Scientist: The target is a glutamine amidotransferase domain-containing protein from Bacteroidota, possibly a single domain of it.

Target sequence: MVTIINFGSKKTPLIASVVASCGKENRIVNWDDCIDDDLKSATKLIFSGSPTMFTQADLDPYISKFSFIKNGQIPVLAICFGHQLMGILHGATIFRGEEVRTENKIRVLKKDTLFDGLFPTCEMKEDHTEGISLPAGFIHLATSASYTNEAMRHPTLPLWGVQFHPEVSGSNGEKLIGNFLR

Starting minibinder: MLTQEELFDALIDDKSGERWEMMDEFEAKFFAAKGIDPDNPSDEDEYQEAFDEMLAQFAEIIQEELEANQ

Co-folded model of the target and the binder:
């Protein structure tokens, strides 16, 4: 069971559609309604985006509920807002950056299974105004001309974050989500 | 020495885009000298090794530029 944690993005149903197209059972759980059994019963987690701005939100509920991913027992793909949350959980710094609402060339800096068939560059859709620094020890997987930390991975645990939106990036995005689901 | 993150921050912070153009030109010359097509590499491990070497050399160039402008 792939559990998709909904942080409020209108694109969250499209994440579920891509997971289903990969032949995987999935469910969407709202982040504020999820309980420990929802989180611990998942074979994989996908964190959605959100219209919520981390520079304007109380972080304590997110940190309290999702710090458990740091133990690495469940693989996580964190998208946009989720990518930033993963960074915050690992000590990174949130900042307000330039608004990016376009298709962007993603430059892959390091081979990784997440980017199989997308190396060394791919086009992905962007929709964000906040960014996250690279947490200490994380592998810097990708950059673009507009934003440094487009993708990252924990050095030893199955935790990936992407700033772009694979769920609306066509065949490239479907491939990336499919790579995570393997 | 600049980290990879610091290097790309420096490229993006340059609103003229000149540093990014410098990197693209350096990368093109570097890979041409090695006979590697950086857009469609036939050997991804060979590409990765060359890219890491290229990036380390380019980071030195940018670091010297930043220090000269202090």
């Amino acid at each position: 069971m792939v559990t998709i944690i909904n942080f409020g993005s209108k694109k969250t149903p499209l994440i579920a559609s891509v997971v289903a197209s990969c032949g995987k059972e999935n469910r969407i759980v709202n982040w504020d309604d999820c309980i420990d059994d929802d989180l611990k019963s998942a074979t994989k987690l996908i964190f959605s985006g959100s219209p919520t701005m981390f520079t304007q939100a109380d972080l304590d509920p997110y940190i309290s509920k999702f710090s458990f991913i740091k133990n690495g027992q469940i693989p996580v793909l964190a998208i946009c807002f989720g990518h930033q949350l993963m960074g915050i959980l690992h000590g990174a710094t949130i900042f307000r950056g330039e608004e990016v609402r376009t298709e962007n060339k993603i430059r892959v800096l390091k081979k990784d299974t997440l980017f199989d068939g997308l190396f060394p560059t791919c086009e992905m859709k962007e929709d964000h105004t906040e960014g996250i620094s690279l947490p200490a020890g994380f592998i810097h997987l990708a950059t673009s001309a507009s934003y440094t930390n487009e993708a990252m991975r924990h050095p030893t645990l199955p935790l990936w974050g992407v700033q772009f939106h694979p769920e609306v990036s066509g065949s490239n995005g479907e491939k990336l989500i499919g790579n995570f689901l393997r | 020495m600049l980290t990879q993150e610091e290097l790309f921050d420096a490229l993006i912070d340059d609103k003229s885009g000149e540093r990014w153009e410098m990197m693209d030109e350096f990368e093109a010359k570097f890979f041409a000298a090695k006979g590697i097509d950086p857009d469609n590499p036939s050997d991804e491990d060979e590409y990765q090794e060359a890219f890491d070497e290229m990036l380390a050399q380019f980071a030195e160039i940018i670091q010297e530029e930043l220090e000269a402008n202090q």

Colleague: All structures and binding effects here are computed predictions, not laboratory measurements.

Scientist: The first round is M23R, in the binder's second helix. How does it fare?

Colleague: It ranks far worse, so Met23 stays. The methionine only grazes the target's Arg107, and with arginine in its place the complex cannot be modelled with confidence. Repulsion between the positive charges is plausible, but there is no reliable structure to check.

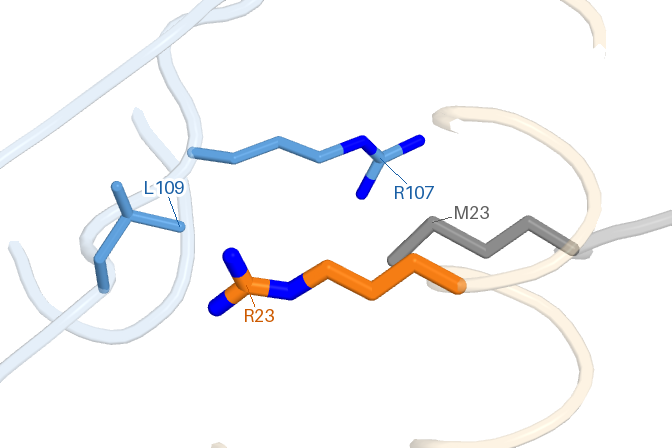
M23R beside the target's Arg107 and Leu109, with the old side chain gray, the new one orange and target residues blue. Dashes in these pictures mark polar contacts in a single prediction; only those that persist from model to model count as bonds in the text.

Scientist: What about D9L, in the first helix?

Colleague: That is predicted to be very harmful. Asp9 rests against the target's Thr148 and hydrogen bonds to it. Leucine keeps the touch but cannot make the bond, which probably leaves a polar group poorly satisfied. A new contact between the binder's Gln48 and the target's Phe119 doesn't compensate.

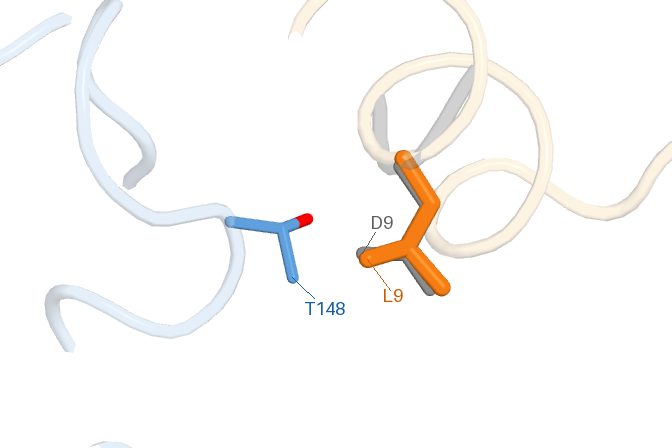
D9L with the target's Thr148.

Scientist: What does M23F do?

Colleague: It is expected to enhance affinity, and it joins the parent sequence. Phenylalanine only brushes the target's Arg107, just as methionine does, so the contacts don't explain the gain. A larger, more rigid hydrophobic side chain may support the binder's own fold.

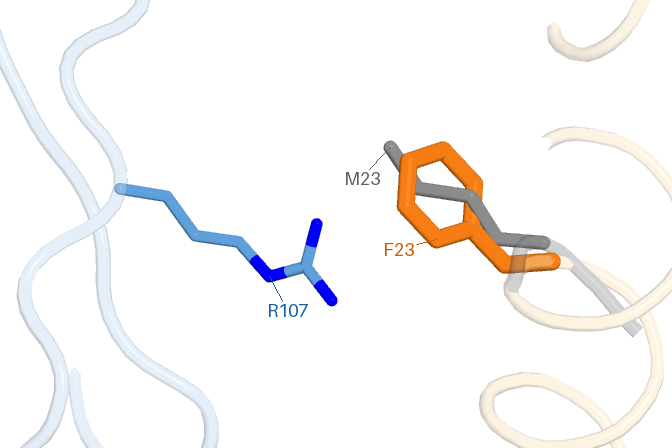
M23F near the target's Arg107.

Scientist: And D13N, in the first helix?

Colleague: The ranking hardly moves, and Asp13 is retained. Neither side chain has a lasting contact with the target, so this charge seems dispensable. Elsewhere, the binder's Glu44 gains a salt bridge to the target's Lys111, without evident benefit.

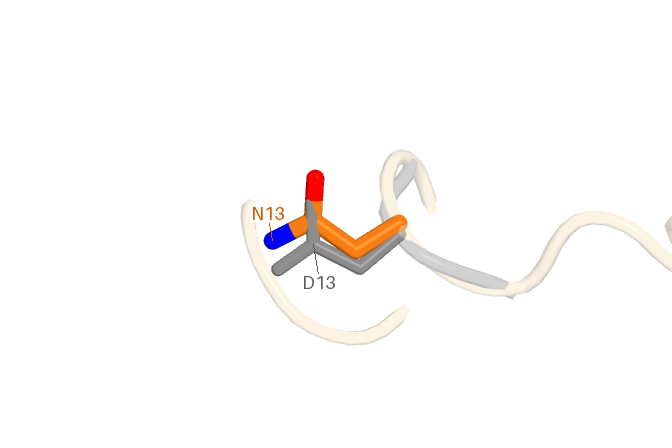
D13N, with no target residue near enough to draw.

Scientist: How about Q4E, near the start of that helix?

Colleague: It ranks worse than the parent sequence. Gln4 lies against the target's Leu109 and hydrogen bonds to His140, including its backbone. Glutamate gives these up for a salt bridge with the target's Lys110, as the binder's Asp52 also pairs with that lysine. The likely difference is that glutamine's amide can donate hydrogen bonds, while a carboxylate only accepts them.

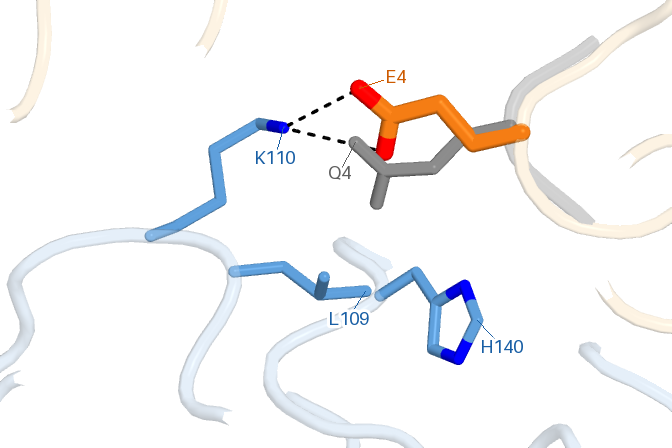
Q4E among the target's Leu109, Lys110 and His140.

Scientist: What happens with Q48R, in the third helix?

Colleague: A large loss of affinity is expected. Gln48 hydrogen bonds to the target's backbone at Leu109 and Lys111 and leans on Lys110. Arginine bonds to the backbone of Val108 instead, while touching Lys110, Lys111 and Phe119. The binder's Gln4 and Asp52 gain polar links to Lys110, but its Asp24 loses a salt bridge with the target's Arg107. I infer that the original backbone bonds matter, and that a positive charge sits badly among these lysines.

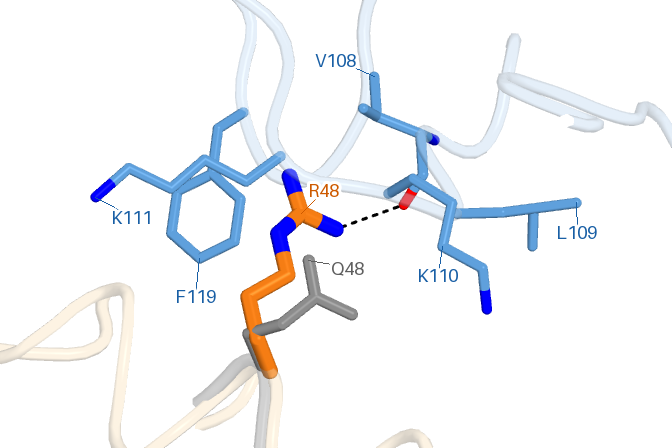
Q48R with the target's Val108, Leu109, Lys110, Lys111 and Phe119.

Scientist: Back in the first helix, what comes of E5I?

Colleague: It is predicted to be harmless but no improvement, so Glu5 remains. Glutamate hydrogen bonds to the backbone of the target's Leu134 and touches both that residue and Thr148. Isoleucine sits against Leu134 and His140, while the binder's Trp20 gains contact with the target's Arg107. Either the new packing offsets the lost bond, or the bond contributes little.

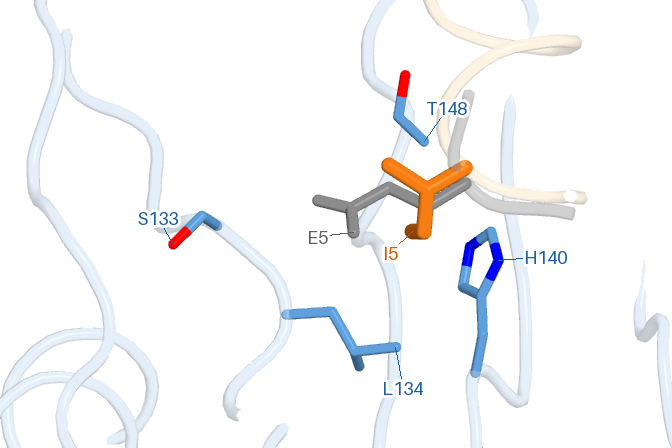
E5I beside the target's Ser133, Leu134, His140 and Thr148.

Scientist: And I12V, further along the same helix?

Colleague: This is predicted to be helpful, and Val12 enters the parent sequence alongside Phe23. Isoleucine spans the target's loop from Ala145 to Thr148, whereas valine, one carbon smaller, meets only Ser146 and Tyr147. The binder's Glu5 also loses touch with Thr148. Lost contacts don't explain a gain, though the smaller side chain may fit this loop with less crowding.

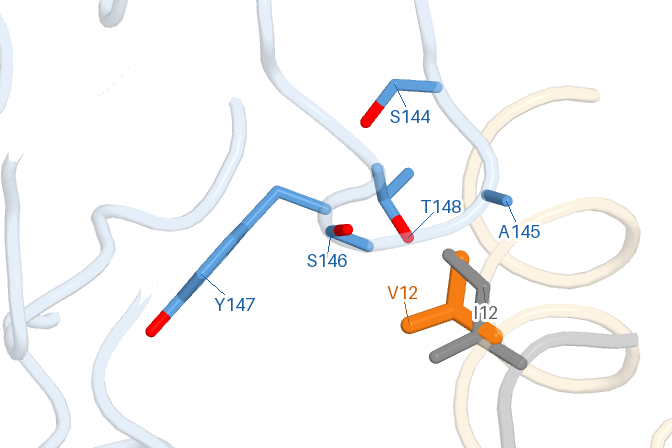
I12V against the target's loop from Ser144 to Thr148.

Scientist: How does Q48M compare?

Colleague: It is expected to reduce affinity. Methionine lies against the target's Lys111 and Phe119 but cannot reproduce glutamine's bonds to the backbone of Leu109 and Lys111. A new hydrogen bond from the binder's Gln4 to the target's Lys110 doesn't rescue it. Arginine and methionine both lose the original backbone bonds, which points to the amide as the reason to keep Gln48.

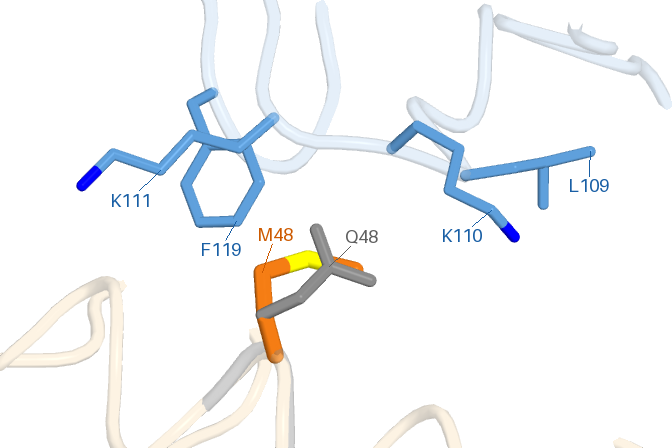
Q48M with the target's Leu109, Lys110, Lys111 and Phe119.

Scientist: What is the prediction for D9S?

Colleague: It ranks level with the parent sequence, which keeps Asp9. Serine loses the packing against the target's Thr148, but its hydroxyl preserves the hydrogen bond. Leucine does the reverse and fares much worse, so the bond appears to matter more than bulk or negative charge.

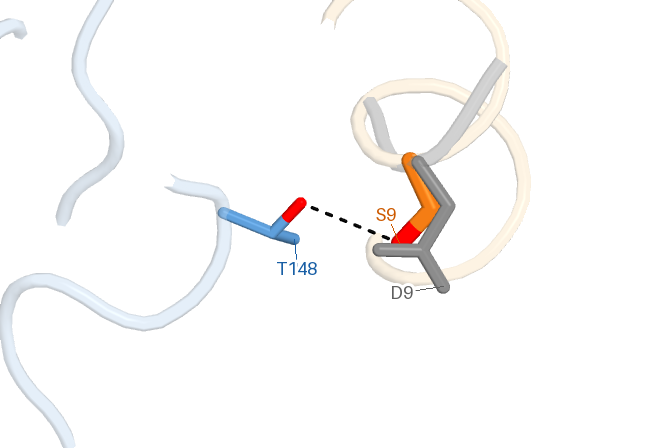
D9S with the target's Thr148.

Scientist: What about F23E, in the second helix?

Colleague: That substitution is predicted to be harmful, and Phe23 stays. Glutamate forms a salt bridge with the target's Arg107, which phenylalanine hardly reaches. But the binder's Asp24 and Glu27 already pair with that arginine in the parent sequence, so another acid may add little. With charges of both signs ranking worse, this position seems to prefer a hydrophobic side chain.

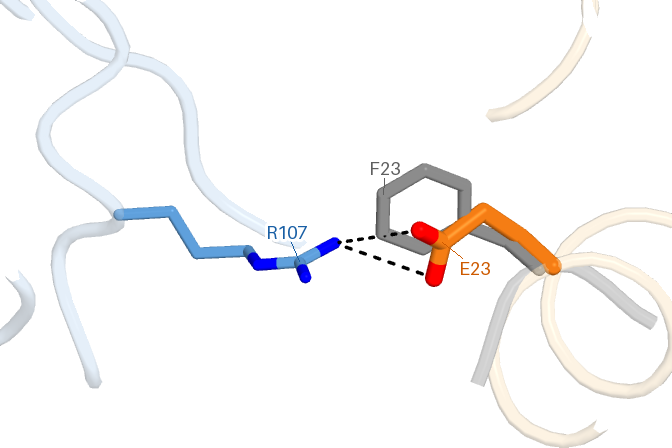
F23E near the target's Arg107.

Scientist: Does E5D change anything?

Colleague: No real change in affinity is expected, and it isn't adopted. The shorter aspartate still touches the target's Leu134 but loses the hydrogen bond to its backbone. Isoleucine also does without that bond, so it looks optional.

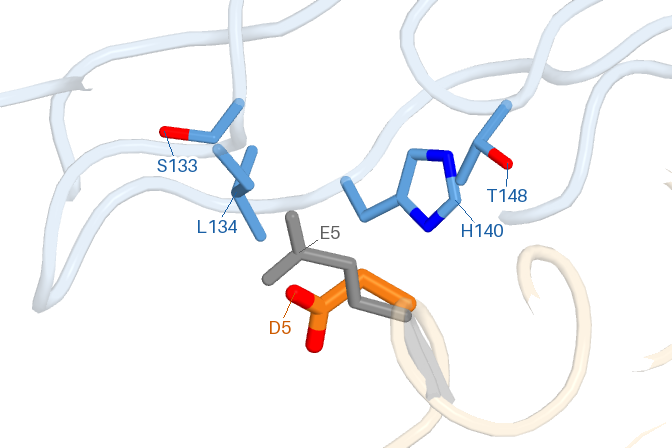
E5D beside the target's Ser133, Leu134, His140 and Thr148.

Scientist: In the third helix, how does E44K do?

Colleague: It ranks worse, so Glu44 is kept. Glutamate rests against the target's Lys111 and Phe119, whereas lysine holds on to Phe119 alone. Reversing the charge probably turns an attraction to Lys111 into repulsion.

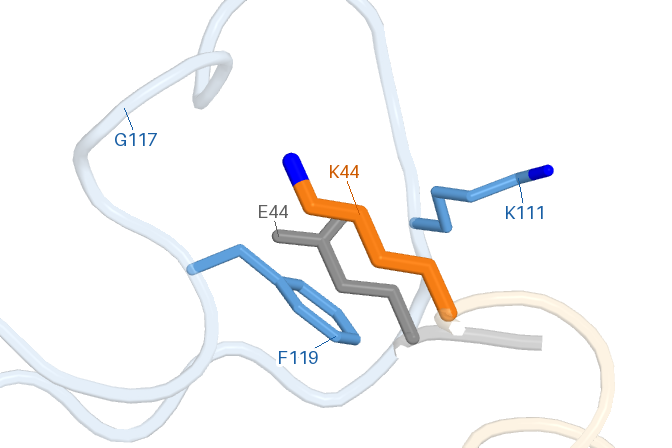
E44K with the target's Lys111, Gly117 and Phe119.

Scientist: And F8M, in the first helix?

Colleague: Affinity is expected to fall. Methionine reaches the same target residues as Phe8, namely Leu109, His140 and Thr143, but the binder's Gln4 loses a hydrogen bond to His140. The flat, rigid ring may fill this site better and steady its neighbor, and it stays in the parent sequence.

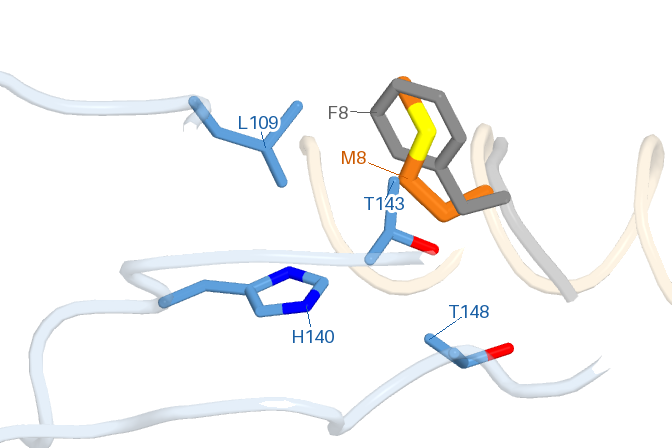
F8M among the target's Leu109, His140, Thr143 and Thr148.

Scientist: What about D39S, in the loop between the second and third helices?

Colleague: It is predicted to be harmless, with no gain to carry forward. Aspartate and serine both make only glancing contact with the target's Pro120, so the interface probably depends little on this side chain.

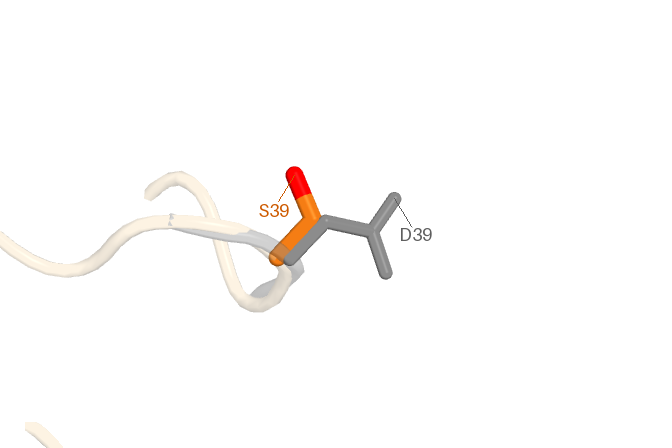
D39S, with no target residue close enough to show.

Scientist: And P41F, in that same loop?

Colleague: The two versions rank about equally, and Pro41 stays. Proline sits against the target's Pro120, and phenylalanine extends the contact to Phe119. The extra hydrophobic contact may be offset by the loss of proline's stiffening effect on the binder's loop.

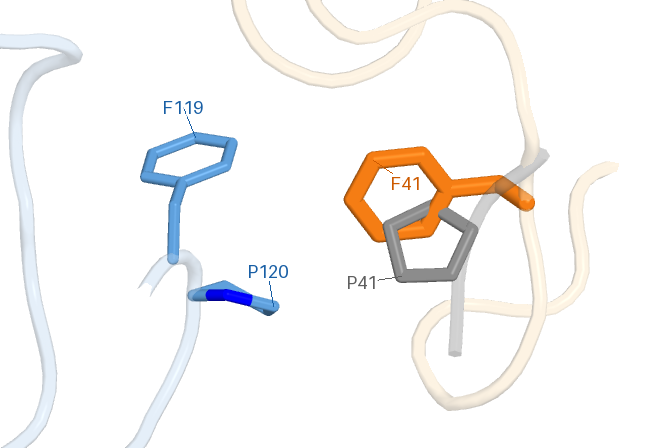
P41F against the target's Phe119 and Pro120.

Scientist: Which design comes out best overall?

Colleague: The one carrying I12V/M23F. It ranks better than the starting design, and its interface is predicted with confidence.

Final sequence: MLTQEELFDALVDDKSGERWEMFDEFEAKFFAAKGIDPDNPSDEDEYQEAFDEMLAQFAEIIQEELEANQ

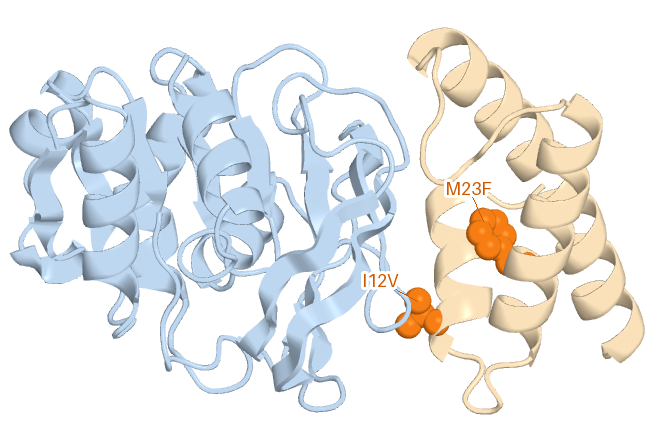
The final complex, with the target pale blue, the binder pale orange and the side chains changed from the start as orange spheres.

Scientist: So what does this target want from a binder?

Colleague: The predictions favor well-placed hydrogen bonds: glutamine at binder position 4 for the target's His140, glutamine at 48 for the backbone of Leu109 and Lys111, and aspartate or serine at 9 for Thr148. They also favor an aromatic ring at 8 against Leu109, His140 and Thr143, a compact valine at 12 against Ser146 and Tyr147, phenylalanine at 23, and glutamate at 44 beside Lys111.

Other modelled contacts go untested by substitution. The binder's Asp24 and Glu27 pair with the target's Arg107, and Asp45 with Lys111, while Trp20 covers Arg107 and Ala145, Tyr47 covers Phe119 and Pro120, and Phe51 covers Leu109. Binder positions 5, 13, 39 and 41 tolerate the changes tried.

The predictions argue against positive charges near the target's Arg107, Lys110 and Lys111, against an acid at binder position 4 or 23, and against trading the hydrogen bonds at 9 or 48 for hydrophobic contact.